Design review: a minibinder for a Poribacteria TIR protein

The target is the TIR domain-containing protein from Poribacteria bacterium; the sequence shown may be one domain of it.

Target sequence: MSDVFISYSRRDIDFVRQIFDQLTTHDYAPWVDWQDIPPTADWLAEIYRGIETANVFLFVISPDSVASEICTLEVEHALKHNKRLIPIVWKEVEEEQIHSSIISYNWIFLRQEDDFNVNFQLLIEALGTDLTYLREHTRLLTRAVEWDENGRSIN

Starting binder: NESKEEIIQELEEYNERLQKELEKRAKKRKKLLEKQLKKLAKKKKKSKSKKEKKKLDKEEKKAKNRFKNKDDTLQFLYNETQKIAEKLQKD

Co-folded model of the target and the binder:
Amino acid sequence: MSDVFISYSRRDIDFVRQIFDQLTTHDYAPWVDWQDIPPTADWLAEIYRGIETANVFLFVISPDSVASEICTLEVEHALKHNKRLIPIVWKEVEEEQIHSSIISYNWIFLRQEDDFNVNFQLLIEALGTDLTYLREHTRLLTRAVEWDENGRSIN
Amino acid sequence: NESKEEIIQELEEYNERLQKELEKRAKKRKKLLEKQLKKLAKKKKKSKSKKEKKKLDKEEKKAKNRFKNKDDTLQFLYNETQKIAEKLQKD
Repeated sequence: MSDVFISYSRRDIDFVRQIFDQLTTHDYAPWVDWQDIPPTADWLAEIYRGIETANVFLFVISPDSVASEICTLEVEHALKHNKRLIPIVWKEVEEEQIHSSIISYNWIFLRQEDDFNVNFQLLIEALGTDLTYLREHTRLLTRAVEWDENGRSIN
Repeated sequence: NESKEEIIQELEEYNERLQKELEKRAKKRKKLLEKQLKKLAKKKKKSKSKKEKKKLDKEEKKAKNRFKNKDDTLQFLYNETQKIAEKLQKD
């Protein structure tokens, strides 16, 4: 089971290798499709399954990724399944080029001019802390639902 | 056999921790924005052309706008927890 699905343009593969290595060093298991050819229908189904099972969907923003039909399909699938989405800015693009549904998300900036170590630590803290808060929320929600059901189900 | 009041209190304590984490993240993003604005100010001082300074002013405005982005994940969890606590208080 992967922790993180990474959606990117193959033209940005060197940056993505850096992110992959750093996530792996921090004990995350990123899912990345390294192939540089269009997916077959069977492989696209595996990509969609990878998105659905990941805890977080990372979208690497660049001119190439926002123009990619495959990346657009992946983003739309993640949104359809209410996945936690973190946009990562590798290269700036105009807002009109970005999927309108992700403009309001909390972006993490890892451009060449950014302090990579500082900003990557923000990503790691978000990933780790988000999972901790998500698990606790699920525990509390389950207890609240059980109390409500037991209070209504008297005999 | 857990009381309703115990569940509500844990929901409220969880939301207090969430709110503190949201504030911590906002402070860190503000600090990073300040570093970026300082770098842009240095570039503007070294700039010799009015066109380059205008480009840097536009870049500065974009950086400030991006600081306003929300932490959608933790904010969603906070809002959902609040709804649950309010529902339990009504019952």

The structures and outcomes below are all computed, not measured: whether an edit strengthens, weakens or preserves binding is a model's judgement.

1. It is binding to the target that is assessed for the L18K + N69W + E80R mutant; it is predicted to bind far less strongly than the current lead, here the starting design. In that lead, binder L18 on the first helix rests against target Y133, N69 in the loop before the third helix hydrogen-bonds to the backbone of Y105, and E80 only grazes H137. The mutant has no reliable modelled pose, so its new contacts can't be read. Lysine probably puts a charge where a greasy side chain met an aromatic ring, but three edits share the result. The lead stays.

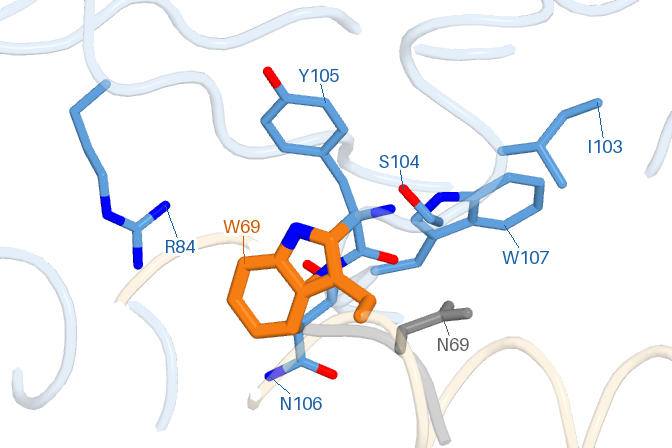
Binder N69W, with the old side chain in gray and the new one in orange, near target residues Y105, N106 and W107 in blue. Each close-up shows one of several predicted models, with close polar atoms joined by dashes; the description keeps to bonds found in a majority of the models.

2. Under E10Y + L77Y + I84M, the interface with the target is expected to become weaker. Binder E10, on the first helix, forms salt bridges with target R139 and R143, despite sitting near E136. On the third helix, L77 lies against Y133, L134 and H137, and I84 against L141. Again the model settles on no dependable pose. Tyrosine at 10 gives up the negative charge that faces two arginines, a likely cost, though the other edits may contribute. The lead is unchanged.

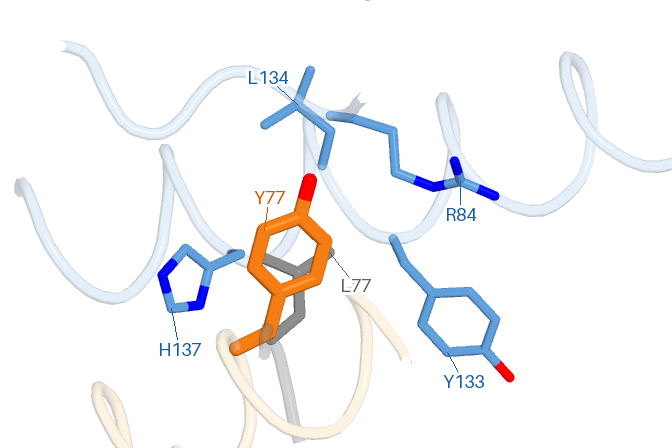
Binder L77Y near target residues Y133, L134 and H137.

3. I'd call I7W + L32T + L88M a clear loser for binding the target, as predicted. In the lead, binder I7 near the start of the first helix touches target A144 and W147, L88 near the end of the third helix also meets W147, and L32 has only a light touch on L122. The mutant's placement is too uncertain to show what replaces these contacts. Tryptophan may simply be too bulky for the space isoleucine fills, but no edit is isolated. None is kept.

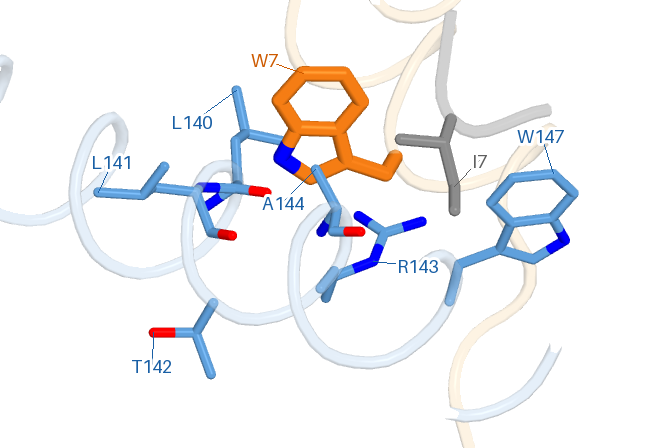
Binder I7W laid onto the earlier design's pose, near target residues A144 and W147.

4. Introducing E10Q + L77A into the binder decreases its predicted affinity for the target. Before the edits, E10 pairs with target R139 and R143, and L77 covers Y133, L134 and H137. What the new side chains touch is unclear, because the pose can't be trusted. Glutamine is close to glutamate in size but has no charge, so it can't form those salt bridges; that is a plausible part of the loss. Alanine's smaller surface could be another, and the pair can't be separated. The lead stands.

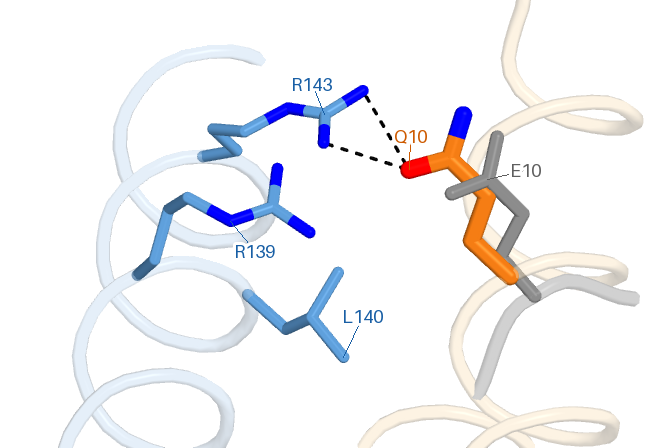
Binder E10Q near target residues R139, L140 and R143.

5. Swapping in E21A + R29K is predicted to leave the binder about as good a binder of the target as the current lead. Both positions are on the first helix. E21 rests on target T129 and Y133; A21 keeps only Y133. R29 sits against N106, which K29 reaches only lightly. Elsewhere, binder T73 gains a hydrogen bond to R84 and contact with L134. The glutamate at 21 has no salt bridge to lose, which may be why trimming it costs so little. Neither edit is carried forward.

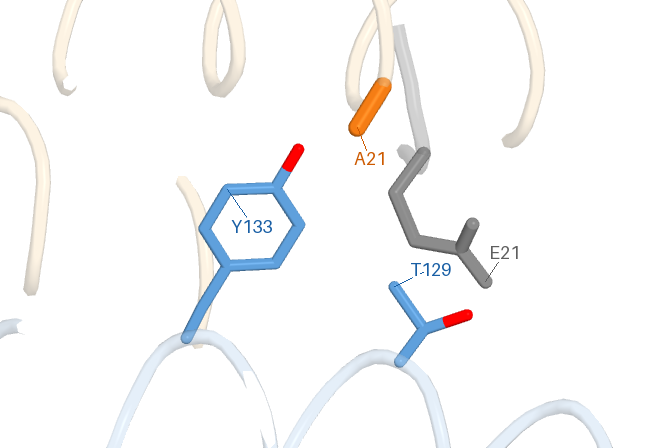
Binder E21A near target residues T129 and Y133.

6. With E2D + K4R + D91A, binding is predicted to hold roughly steady. At the binder's start, D2 keeps the salt bridge E2 made with target R143, and R4 keeps K4's contact with W147. At the other end, D91 sits close to D148, an unfavorable pairing of like charges; A91 removes it and touches W147 instead. L88 also gains contact with A144. The first two edits preserve charge, which probably explains the small effect. The current lead remains the starting design.

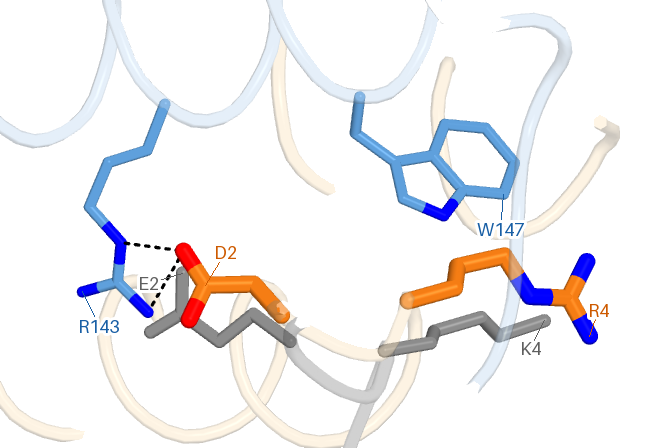
Binder E2D and K4R near target residues R143 and W147.

7. It is binding to the target that is assessed for the R66D + T73N + F76D mutant; it is predicted to bind more strongly than the current lead. Binder R66, on the second helix, pairs with target E92 but lies near R111. D66 reverses this, pairing with R111 and lying near E92, and keeps F109 while losing W107. N73 holds on to R84, adds Y105 and hydrogen-bonds to the backbone of L85. F76 has no steady contact, and D76 only brushes R84. K62 loses its salt bridge with E94. N73's new polar contact may help, but no edit can be credited alone. All three are carried forward.

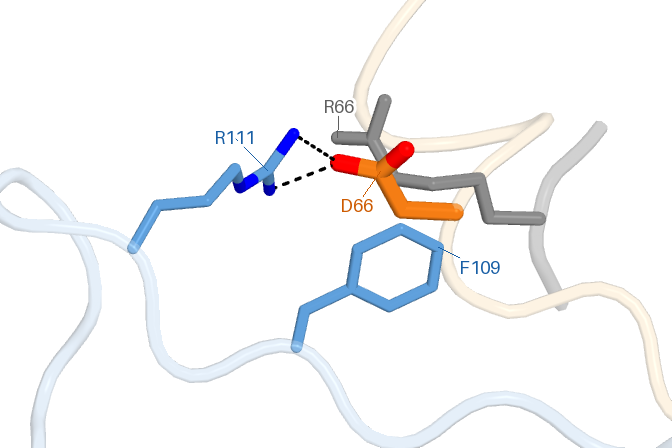
Binder R66D near target residues F109 and R111, with the old binder laid onto the new pose.

8. Under S3A + Y14M + R25L, the interface with the target is predicted to become much weaker. Y14, on the first helix, hydrogen-bonds to the backbone of target Y133 and also touches Y133, E136, H137 and L140. R25 pairs with D130 and rests on A126 and T129, while S3 lightly meets W147. No firm pose emerges for the mutant. Methionine has neither tyrosine's hydroxyl nor its ring, so losing Y14 is a reasonable suspect, though not an isolated one. The lead is kept.

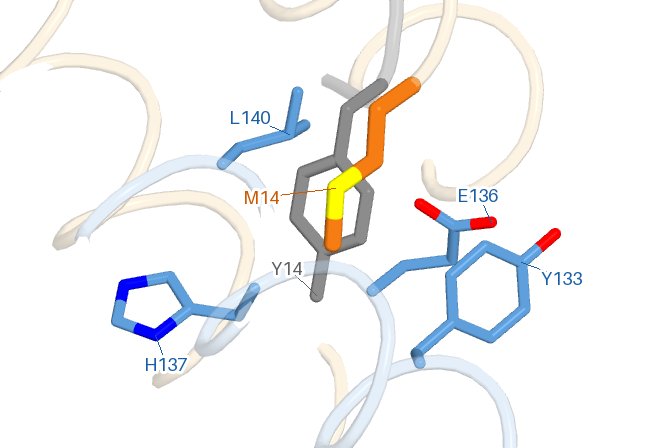
Binder Y14M near target residues Y133, E136, H137 and L140.

9. I'd call S3K + T81S a loser for binding the target, on the prediction. Yet K3 touches target W147 as lightly as S3 did, and S81 stays just within reach of H137, like T81. There are even apparent gains: binder E10 reaches L140, Y14 hydrogen-bonds to H137, and K35 pairs with D115. The contacts don't explain the weaker result, so it's best left unexplained. The lead doesn't change.

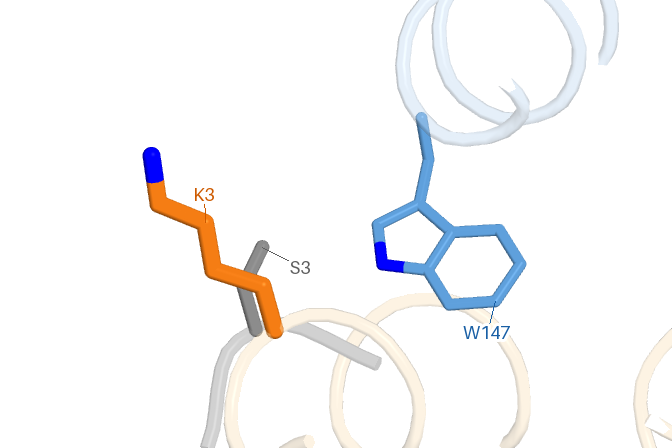
Binder S3K near target residue W147, with the old binder laid onto the new pose.

10. Introducing L11Y + K70N + L77D into the binder sharply decreases its predicted affinity for the target. L11 rests on target L140. K70, in the loop before the third helix, touches S104 and shares a backbone hydrogen bond with N106. L77 lies against R84, Y133, L134 and H137. The mutant's pose is unresolved. Aspartate likely suits position 77 poorly, since it puts a charge where leucine makes greasy contacts, but the other two edits may matter too. All three are dropped.

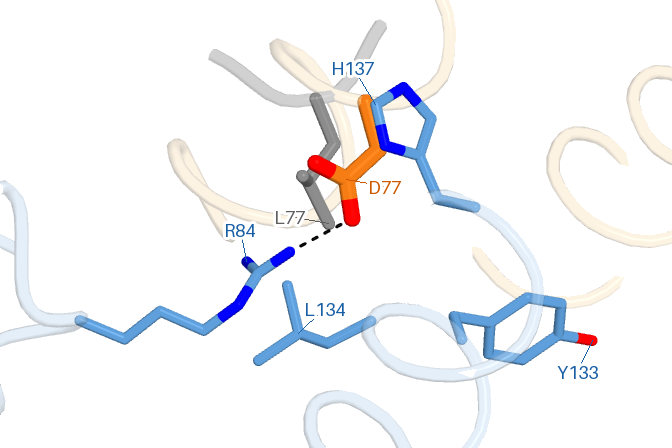
Binder L77D near target residues R84, Y133, L134 and H137.

11. Swapping in L11M + R25L + F67Y is predicted to leave the binder a stronger binder of the target than the current lead. M11 keeps the contact with target L140. L25 gives up R25's salt bridge with D130 and has no steady contact of its own; position 67 has none before or after. Meanwhile N73 hydrogen-bonds to D130 and L74 reaches T129, though L77 loses R84. N73 may partly make up for the missing salt bridge, but the gain belongs to the set. This mutant becomes the lead.

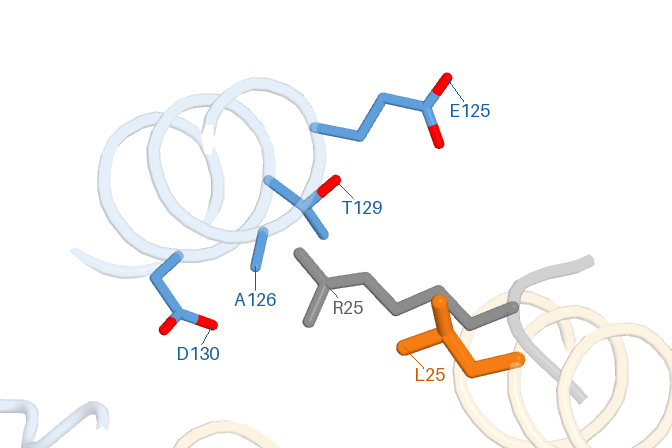
Binder R25L near target residues E125, A126, T129 and D130.

12. With D72T + I84T, binding is predicted to improve. In the loop, D72 hydrogen-bonds to target S104 and also touches Y105. T72 keeps both, and adds a hydrogen bond to the S104 backbone. On the third helix, I84 only skims H137, L141 and A144; T84 still skims the last two. L77 regains R84. Threonine offers a polar group without a charge, which seems to be enough beside S104. Which edit matters more is unknown, and both are carried forward.

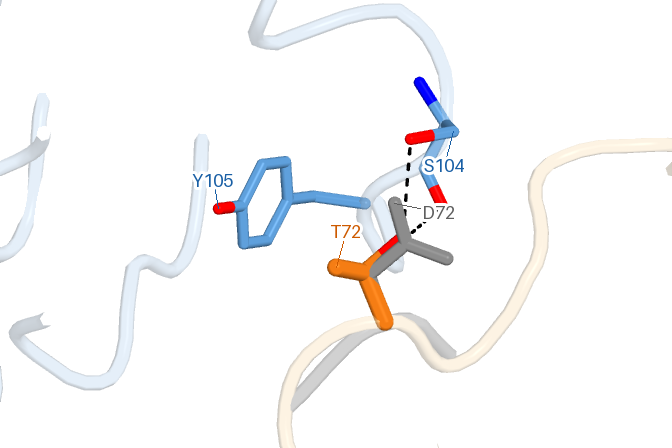
Binder D72T near target residues S104 and Y105.

13. It is binding to the target that is assessed for the E10T + E80F mutant; it is predicted to bind less strongly than the current lead. T10 touches target L140 and R143 and hydrogen-bonds to R143, but E10's salt bridges with R139 and R143 are gone. F80 keeps H137 and adds L141. T81 gains a hydrogen bond to H137, while D91 loses W147. An uncharged hydrogen bond is probably a poor exchange for charge pairing with arginine, though F80 may share the blame. The lead stays.

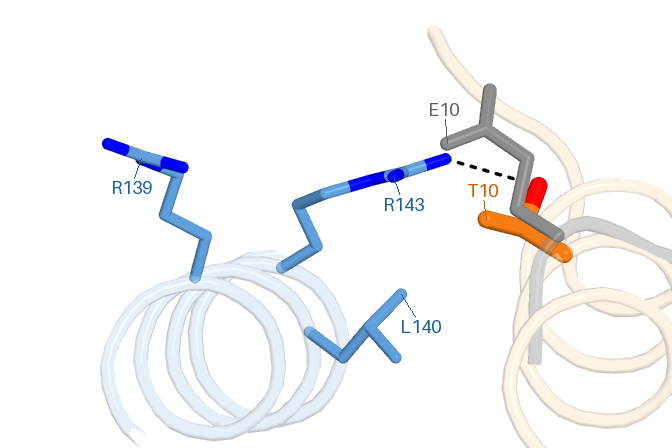
Binder E10T near target residues R139, L140 and R143.

14. Under K4R + L18Y, the interface with the target is expected to become far weaker. R4 still rests on target W147, as it did when K4R was tried earlier with little effect. Y18 keeps Y133, adds T129 and hydrogen-bonds to D130. However, N73 loses its own hydrogen bond to D130, E21 loses Y133 and T72 loses Y105. The larger tyrosine may be disturbing its neighbors, so suspicion falls on L18Y without being proven. Neither edit is kept.

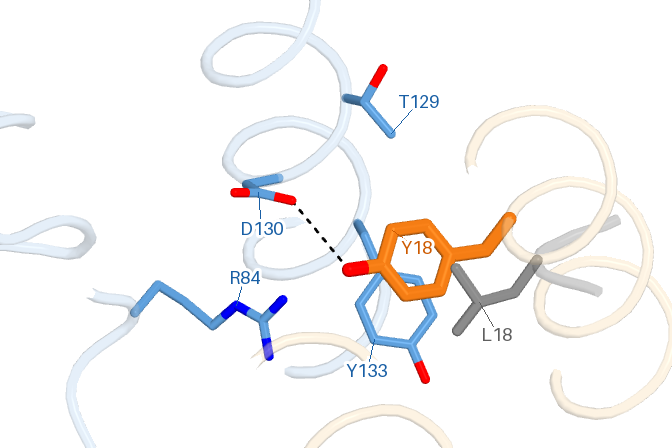
Binder L18Y near target residues T129, D130 and Y133.

15. I'd call L32V + N69P a winner for binding the target, as predicted. V32, on the first helix, rests on target L122, where L32 had no steady contact. In the loop, N69 touches W107, while P69 only skims N106. Some neighboring contacts go: K70's backbone hydrogen bond with S104, one of T72's hydrogen bonds to S104, and L74's contact with Y133. Others arrive, including a hydrogen bond from E21 to T129. Valine's greasy contact with L122 may help, but the edits came as a pair. Both enter the lead.

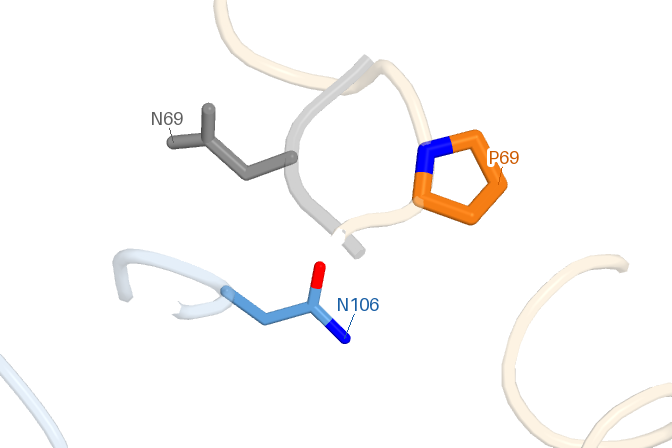
Binder N69P near target residue N106, with the old binder laid onto the new pose.

16. Introducing E2P + E10D + K35S into the binder leaves its predicted affinity for the target about unchanged. P2 still touches target R143 but can't form E2's salt bridge. D10 keeps the salt bridge with R143. S35 loses K35's faint contact with V118. Keeping a negative charge at 10 probably helps hold binding level. The lead carries on without these edits.

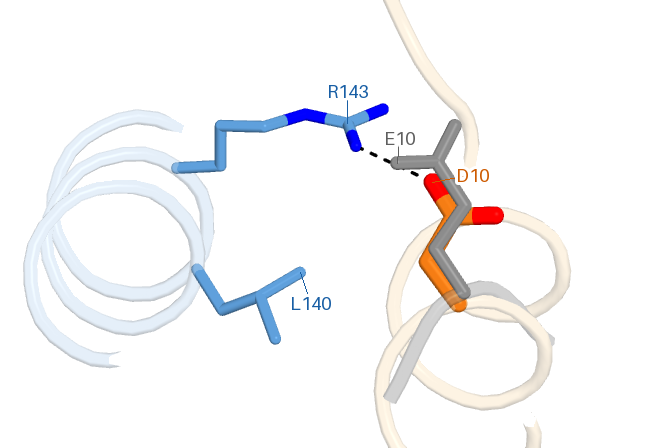
Binder E10D near target residues L140 and R143.

17. Swapping in Q9A + E21T + D71K is predicted to leave the binder a stronger binder of the target than the current lead. Position 9 has no steady contact either way. T21 keeps target T129 and Y133, exchanging E21's hydrogen bond to T129 for one to Y133. K71 forms backbone hydrogen bonds with S104 and N106 and touches Y105, where D71 hydrogen-bonded to N106. D66 pairs with R111 and Y67 hydrogen-bonds to N119, while K70 loses its backbone bond with N106. A small, uncharged residue seems to suit position 21, but the credit is shared. All three edits are carried forward.

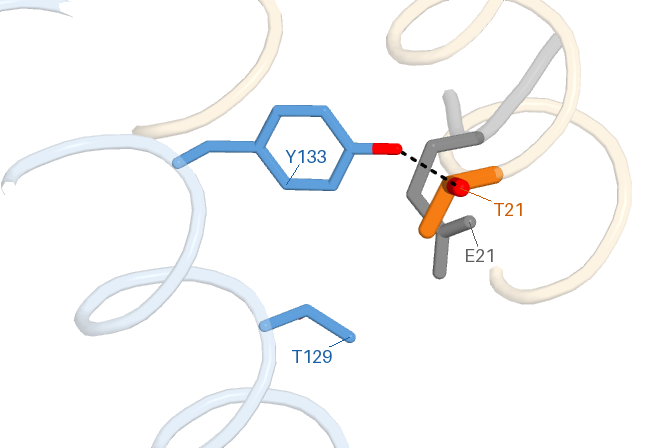
Binder E21T near target residues T129 and Y133.

This last mutant is the overall best, and is predicted to bind far more strongly than the starting design.

Final binder: NESKEEIIAEMEEYNERLQKTLEKLAKKRKKVLEKQLKKLAKKKKKSKSKKEKKKLDKEEKKAKNDYKPKKTNLQDLYNETQKTAEKLQKD

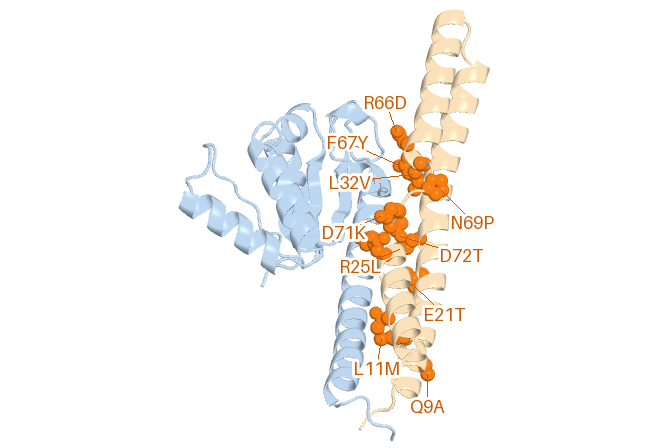
The whole final complex, with the target in pale blue, the binder in pale orange and the side chains that differ from the start as orange spheres.

What this target wants from a binder, as far as the predictions go, is a first helix with a greasy face and a few well-placed polar groups. Binder I7 and L88 meet target W147 and A144, position 11 accepts leucine or methionine against L140, and L18 covers Y133. The predictions favor leaving L18 alone: lysine and tyrosine both appear in much weaker mutants. Y14 joins ring contact with a hydrogen bond to the Y133 backbone, and its one replacement also came with a large loss.

Position 10 favors a negative charge facing R143. Aspartate holds level, while tyrosine, glutamine and threonine all come with weaker binding, though never alone. Position 21 needs no charge. L77 should probably stay greasy and full-sized, since tyrosine, alanine and aspartate all appear in losing sets.

Around target S104 to N106, the binder's loop works through hydrogen bonds, many of them from its backbone, so polar residues fit well. Nearby, N73 reaches the L85 backbone and D130, and D66 pairs with R111. What to avoid is charge or extra bulk in the greasy contacts, and loss of the negative charge at 10. Most edits were tested in company, so these are leanings to test one at a time.